# Nanobody variants against an AraC-type domain protein

The starting design was a 120-residue nanobody (VHH), modelled with its CDR2 and neighbouring framework resting against the AraC-type arabinose-binding/dimerisation domain-containing protein of Mycolicibacterium sp. P9-22. None of the binders was made or assayed; all structures and binding effects are predictions.

Target sequence: MKFVELPRGVLDGDDHGSRHVTMLQLARLDATEDLRVHIAWCGPDSVVGRHPAGAHQLFAVVSGSGWVADSAGQPIPIAEGQAVVWNPGEVHESGSEVGMIVAIVASATPIVD

Starting nanobody: EVQLVESGGGLVQAGGSLRLSCAASGFILENAVTTWYRQAPGKEREWVAAILPLGRTFYADSVKGRFTISRDNSKNTVYLQMNSLKPEDTAVYYCNVPDPVRPSELISYWGQGTQVTVSS

Structure prediction before any mutation:
Amino acid sequence: MKFVELPRGVLDGDDHGSRHVTMLQLARLDATEDLRVHIAWCGPDSVVGRHPAGAHQLFAVVSGSGWVADSAGQPIPIAEGQAVVWNPGEVHESGSEVGMIVAIVASATPIVD
Amino acid sequence: EVQLVESGGGLVQAGGSLRLSCAASGFILENAVTTWYRQAPGKEREWVAAILPLGRTFYADSVKGRFTISRDNSKNTVYLQMNSLKPEDTAVYYCNVPDPVRPSELISYWGQGTQVTVSS
Repeated sequence: MKFVELPRGVLDGDDHGSRHVTMLQLARLDATEDLRVHIAWCGPDSVVGRHPAGAHQLFAVVSGSGWVADSAGQPIPIAEGQAVVWNPGEVHESGSEVGMIVAIVASATPIVD
Repeated sequence: EVQLVESGGGLVQAGGSLRLSCAASGFILENAVTTWYRQAPGKEREWVAAILPLGRTFYADSVKGRFTISRDNSKNTVYLQMNSLKPEDTAVYYCNVPDPVRPSELISYWGQGTQVTVSS
């Protein structure tokens, strides 16, 4: 399990007259043929039960906060603007006491930060 | 300014029980995850149990069913109730809270530790 900080970009007048817009960059993928993207709405007291990753997986918190655990089972805090990457077969679990919205990118090829 | 003080360690026979306490000052334990760790001589520090701000609890497989983590918010204190103790539980026990600015970077505050010794 690898923690990453999601890169941020600000859109301004050079971006089509934009203002007050911050972009989180979720993932950059090289040469992929099988890509899945999901949004998870995790309610209060939610759990995504312990299981192995089926693919290379990015788990990005776009709102709220929660926790993630790898095979060791220790809950590590995760919040808005942060993500984890799991390799295929890595056992993991996640959840939230207060709720969170998560973007999930799953790829047959490695996810490059 | 953040201080964590562990207490309640001691010598106990196998099958016995102990209750550890982690009292905090300069930090409200309800605002972050509190984790008990242990370190046996010659071994790396390992996590044991955690309690989240709203009270969800987690346990390492080696202690599941024997140890219980709890928190008393009025006393700003986290407890570790240790039952059915084994010689393998012999270690210095530490409580830990994350740095409130950078919790995901695992920068954190530690107590001095309390020794638990389980004799066979």

Residues are numbered sequentially along each chain, not by an antibody scheme. In CDR2, Ala50, Leu52 and Phe58 covered target Pro75, while Leu52, Arg56 and Phe58 lay against target Trp67. Target Glu97 touched Leu52 and hydrogen-bonded to the backbone of Leu54, Gly55 and Arg56. Framework Trp47 lay along the target loop from Ala72 to Pro75, and Tyr37 hydrogen-bonded to Gln74 in that loop. Val33 of CDR1 met target Pro77.

Each variant was built on and compared with the parent sequence, the best design up to that point.

## 1. Ala50 to Gly, Leu52 to Ala, Leu106 to Ile

Mutating Ala50 to Gly, Leu52 to Ala and Leu106 to Ile sharply decreased predicted affinity, and the variant was discarded. It could not be placed reliably on the target. Both CDR2 mutations removed carbon atoms that had covered target Pro75, so lost hydrophobic packing is a plausible cause.

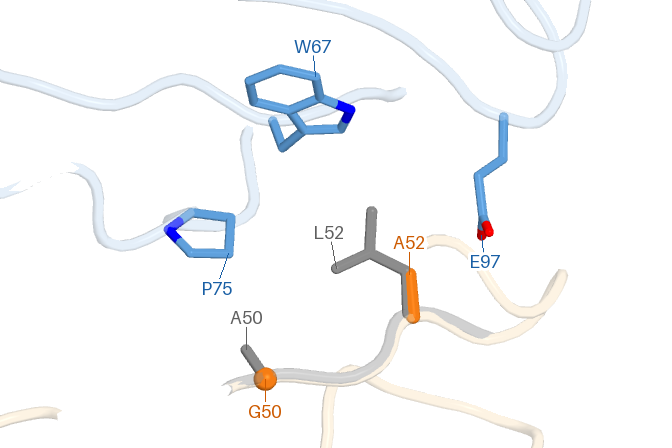
Leu52 to Ala and Ala50 to Gly overlaid on the parent pose, with old side chains gray, new ones orange and target Trp67, Pro75 and Glu97 blue. Throughout, dashed lines are the polar contacts of just the one model drawn; the discussion ignores those that don't recur across predictions.

## 2. Pro103 to Tyr, Ser104 to Arg, Ile107 to Leu

Changing Pro103 to Tyr, Ser104 to Arg and Ile107 to Leu left predicted affinity about the same. These CDR3 positions had no consistent contact with the target before or after, which probably explains the indifference. The parent sequence was kept.

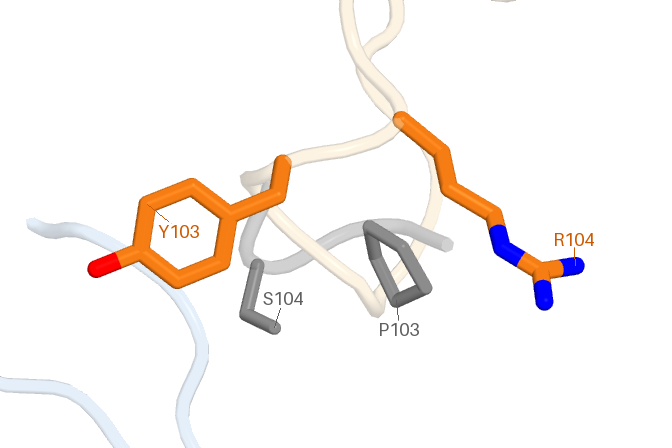
Ser104 to Arg and Pro103 to Tyr in overlay, with no target residue near enough to draw.

## 3. Leu52 to Ile, Gly55 to Asn, Ser104 to Ile

With Leu52 to Ile, Gly55 to Asn and Ser104 to Ile, predicted affinity decreased greatly. No dependable binding mode emerged, and the mutations were dropped. Isoleucine branches closer to the backbone than leucine and may have fitted target Trp67 poorly, or losing glycine may have distorted the turn holding target Glu97.

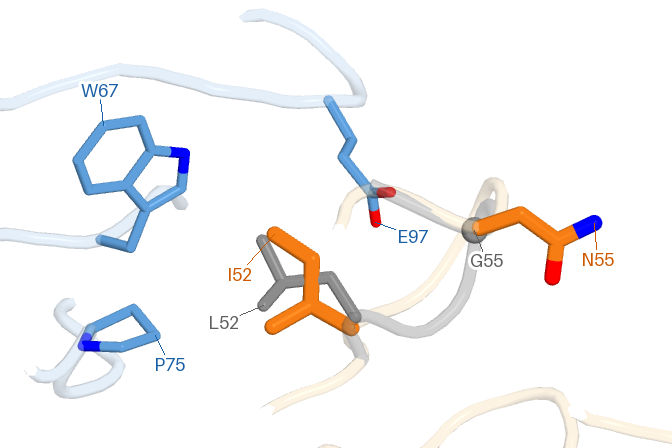
Leu52 to Ile and Gly55 to Asn on the parent pose, beside target Trp67, Pro75 and Glu97.

## 4. Val33 to Phe, Pro100 to Ala, Ser104 to Gly

Val33 to Phe, Pro100 to Ala and Ser104 to Gly together gave a large increase in predicted affinity, and this variant became the parent sequence. Where valine had reached only target Pro77, Phe33 also covered Trp67, Pro75 and Ile76. In CDR3, Ala100 made no stable contact, Gly104 grazed target Phe3, and Pro103 gained packing against target Gln82. An aromatic ring suits such a nonpolar patch, although a more flexible CDR3 may also have contributed.

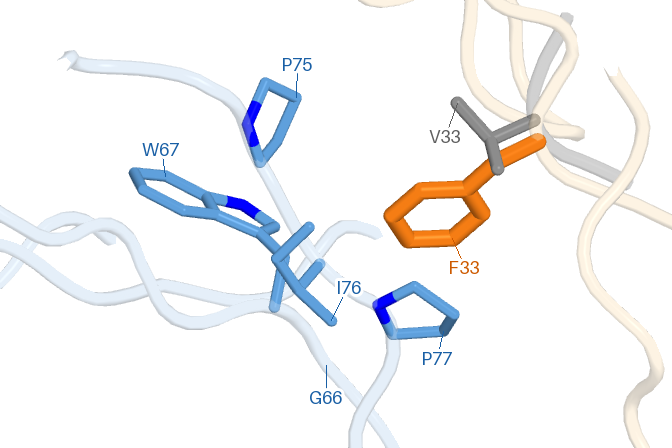
Val33 to Phe with target Gly66, Trp67, Pro75, Ile76 and Pro77.

## 5. Leu52 to Pro, Leu54 to Thr, Leu106 to Tyr

The combination of Leu52 to Pro, Leu54 to Thr and Leu106 to Tyr decreased predicted affinity steeply and was rejected. Its position on the target was uncertain. Proline lacks a backbone NH and could have deformed CDR2 beside target Trp67, while tyrosine replaced a leucine that rested on target Ile76 in the parent sequence.

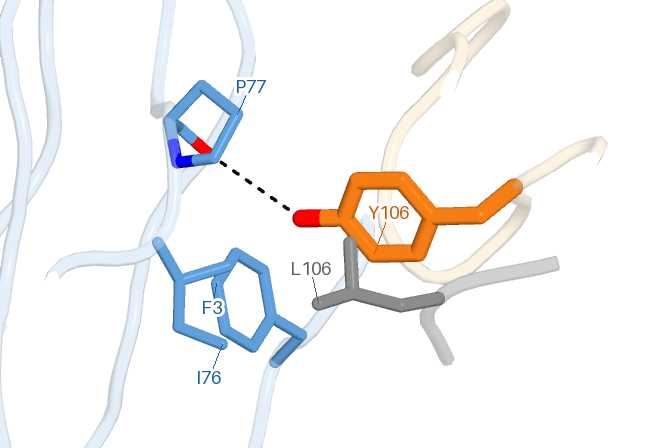
Leu106 to Tyr with target Phe3, Ile76 and Pro77.

## 6. Val101 to Pro, Pro103 to Tyr, Gly104 to Ser

After mutation of Val101 to Pro, Pro103 to Tyr and Gly104 to Ser, predicted affinity was essentially unchanged, and the parent sequence stayed. Position 103 switched its packing from target Gln82 to Phe3. Pro101 and Ser104 only brushed target Gln82 and Glu5, respectively, so the loop apparently traded contacts of similar value.

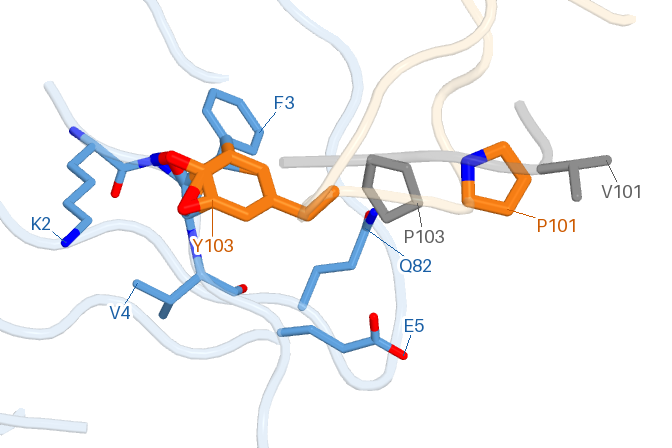
Pro103 to Tyr and Val101 to Pro near target Phe3, Glu5 and Gln82.

## 7. Ala50 to Phe, Leu54 to Ile, Gly55 to Ile

Ala50 to Phe, Leu54 to Ile and Gly55 to Ile caused a large decrease in predicted affinity and were not retained. The modelled complex was too uncertain to assign contacts. Phenylalanine may have been too bulky for the space over target Pro75, and adjacent β-branched residues may have strained the backbone around target Glu97.

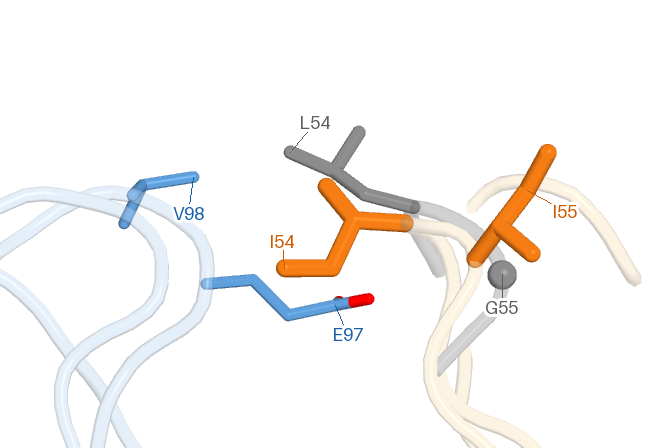
Leu54 to Ile and Gly55 to Ile on the parent pose, beside target Glu97 and Val98.

## 8. Pro103 to Tyr, Ile107 to Leu, Ser108 to Asp

For Pro103 to Tyr, Ile107 to Leu and Ser108 to Asp, predicted affinity decreased, leaving the parent sequence in place. Tyr103 lost the proline's packing against target Gln82 and found no other partner, which may account for the decline. Positions 107 and 108 had no lasting contacts in either design.

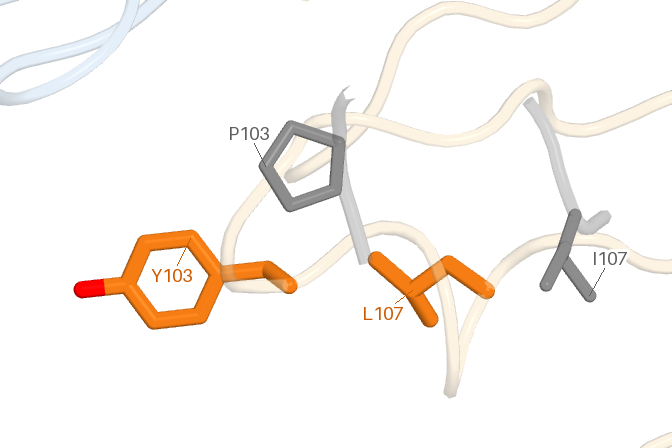
Pro103 to Tyr and Ile107 to Leu in overlay, with no target residue within drawing distance.

## 9. Ala50 to Gly, Arg56 to Lys, Leu106 to Ile

Mutating Ala50 to Gly, Arg56 to Lys and Leu106 to Ile strongly decreased predicted affinity, and the variant was set aside. Gly50 no longer reached target Pro75, and Ile106 lost contact with target Ile76. Lys56 kept the backbone hydrogen bond to target Glu97 but lacked the salt bridge to target Asp45 that arginine made in the parent sequence. These losses may have added up, conservative though each mutation was.

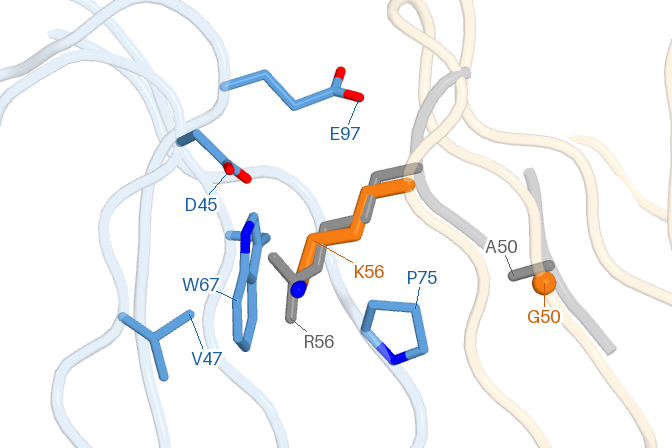
Arg56 to Lys and Ala50 to Gly near target Asp45, Trp67, Pro75 and Glu97.

## 10. Phe33 to Tyr, Thr35 to His, Leu106 to Phe

The variant with Phe33 to Tyr, Thr35 to His and Leu106 to Phe showed decreased predicted affinity and was not kept. Tyr33 hydrogen-bonded to the backbone of target Gly66, and His35 met target Pro75. However, positions 33 and 106 both let go of target Ile76, a loss that may have outweighed the additions.

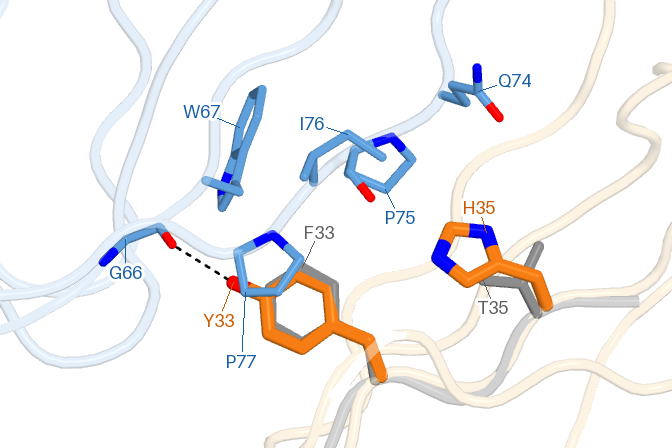
Phe33 to Tyr and Thr35 to His with target Gly66, Trp67 and Gln74 through Pro77.

## 11. Thr35 to Leu

Thr35 to Leu made no appreciable difference to predicted affinity, so threonine remained. Leucine packed against target Gln74, which threonine had only skimmed. Extra nonpolar contact with this polar residue seemed to be worth little.

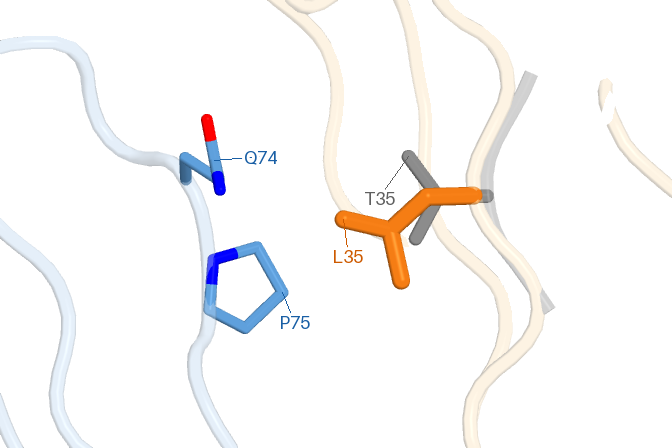
Thr35 to Leu beside target Gln74 and Pro75.

## 12. Leu52 to His, Gly55 to Lys, Phe58 to Leu

When Leu52 to His, Gly55 to Lys and Phe58 to Leu were combined, predicted affinity decreased sharply, and the parent sequence stood. No trustworthy arrangement of the complex was found. A more polar residue at 52 and a smaller one at 58 probably covered target Trp67 and Pro75 less well, and the turn again lost its glycine.

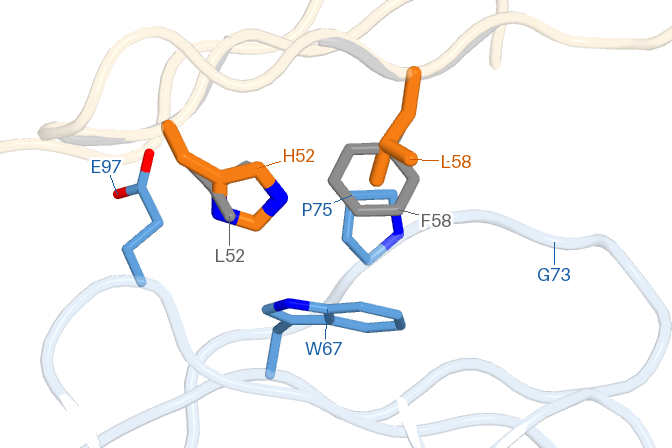
Leu52 to His and Phe58 to Leu on the parent pose, near target Trp67, Gly73, Pro75 and Glu97.

## 13. Leu54 to Thr, Arg56 to Leu, Leu106 to Glu

Leu54 to Thr, Arg56 to Leu and Leu106 to Glu greatly decreased predicted affinity and were discarded. The variant had no well-defined placement. Leucine could not reproduce the salt bridge to target Asp45, and glutamate would be a poor partner for target Ile76. The more negative binder may also have been repelled by the site's acidic residues.

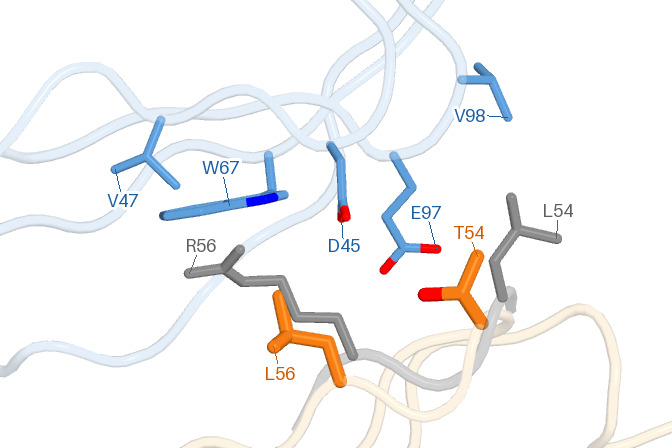
Arg56 to Leu and Leu54 to Thr near target Asp45, Trp67, Glu97 and Val98.

## 14. Arg102 to Pro, Pro103 to Tyr, Leu106 to Ile

With Arg102 to Pro, Pro103 to Tyr and Leu106 to Ile, predicted affinity increased, and all three entered the parent sequence. Pro102 rested on target Ala79, whereas arginine had lacked a stable partner. Position 103 left target Gln82 to pack against Glu80 and Gly81, with hydrogen bonding to Glu80 that included a backbone-to-backbone link. The backbones of Val101 and Gly104 bonded to target Gln82, and Ala100 reached target Pro77. Ile106 made only light contacts, and Arg56 lost its salt bridge to target Asp45.

Earlier variants containing Tyr103 or Ile106 had brought no gain. Pro102 may therefore have shaped the loop for this fit, but it was never tried alone.

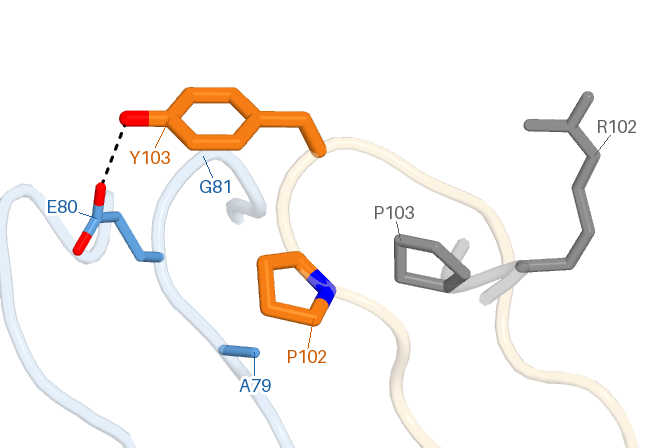
Pro103 to Tyr and Arg102 to Pro in overlay beside target Ala79, Glu80 and Gly81.

## 15. Phe33 to Tyr

On its own, Phe33 to Tyr decreased predicted affinity, and phenylalanine was retained. As in variant 10, tyrosine gained a hydrogen bond to the backbone of target Gly66, this time losing both Pro75 and Ile76. Accommodating the hydroxyl probably drew the ring away from more valuable nonpolar packing.

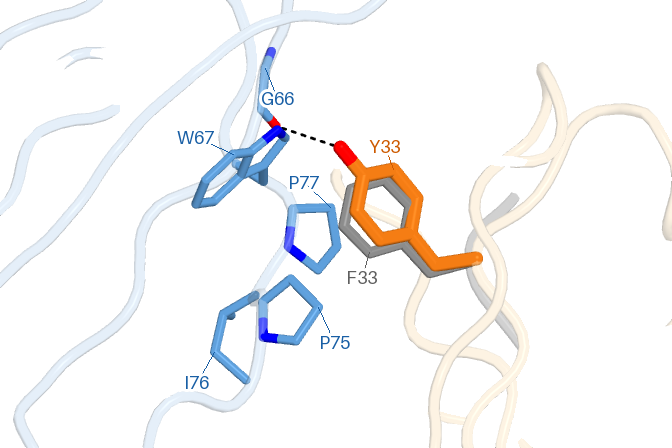
Phe33 to Tyr with target Gly66, Trp67, Pro75, Ile76 and Pro77.

## 16. Phe33 to Leu

Phe33 to Leu produced a large decrease in predicted affinity and was rejected. Leucine kept only target Pro75, losing Trp67, Ile76 and Pro77. CDR2 was affected too: Leu52 left target Pro75, and Arg56 exchanged target Glu97 for Trp67 and a salt bridge to Glu93. Hydrophobicity alone appeared insufficient without the broad, flat ring.

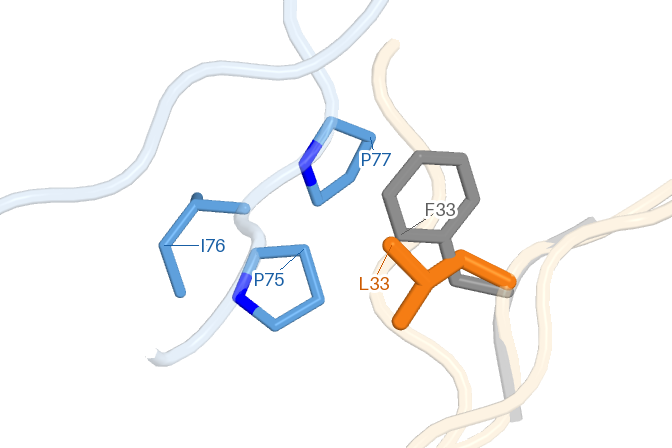
Phe33 to Leu in overlay beside target Pro75, Ile76 and Pro77.

## 17. Pro98 to Lys

Mutating Pro98 to Lys increased predicted affinity, and the change was carried forward. Proline had touched target Pro77, while lysine also reached Ile76. Tyr37 gained packing against target Gln74, as did Ala100 against target Ala79. No salt bridge appeared, so the benefit more likely came from lysine's long aliphatic stem or a freer backbone at the base of CDR3.

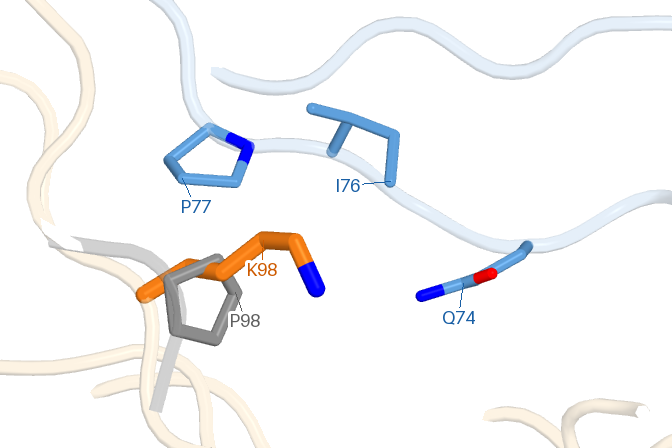
Pro98 to Lys in overlay beside target Gln74, Ile76 and Pro77.

## The final design and the target's preferences

Variant 17 was the best design, with predicted affinity far above that of the start and a confidently modelled interface. It carried Val33 to Phe, Pro98 to Lys, Pro100 to Ala, Arg102 to Pro, Pro103 to Tyr, Ser104 to Gly and Leu106 to Ile.

Final nanobody: EVQLVESGGGLVQAGGSLRLSCAASGFILENAFTTWYRQAPGKEREWVAAILPLGRTFYADSVKGRFTISRDNSKNTVYLQMNSLKPEDTAVYYCNVKDAVPYGEIISYWGQGTQVTVSS

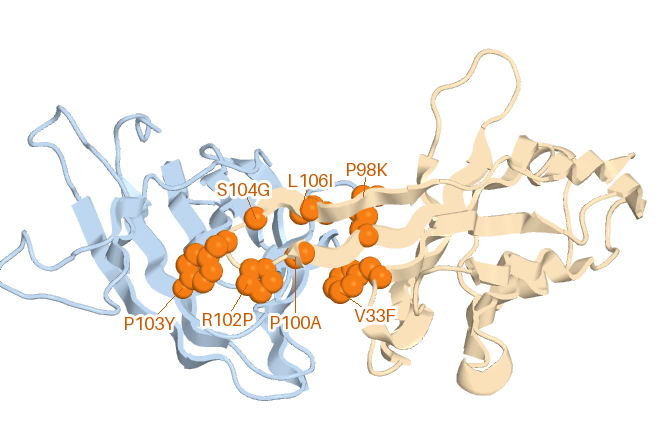
The whole final complex, with the target pale blue, the binder pale orange and side chains that differ from the start as orange spheres.

The predictions favored close nonpolar coverage of target Trp67 and Pro75 through Pro77. Single mutations gave the clearest evidence, supporting phenylalanine at binder position 33 and lysine over proline at 98. Small Ala50, aliphatic Leu52 and aromatic Phe58 completed this cover, while the backbone of Leu54, Gly55 and Arg56 held target Glu97. Framework Tyr37 and Trp47 gripped the loop around target Gln74 but were never varied.

In CDR3, the predictions favored a loop lying along target Pro77 through Gln82, with small residues at 100 and 104, proline at 102 and tyrosine at 103. In the final model, Tyr103 also reached target Arg8 and Leu24, and Ile106 packed against target Phe3. Binder Glu105 sat near target Glu5, a possible repulsion that went unexplored.

The predictions argued against adding a hydroxyl or removing the ring at position 33, and against disturbing CDR2. Every variant that altered CDR2 had much lower predicted affinity, although each carried several mutations, so the cost of any single one remained unresolved.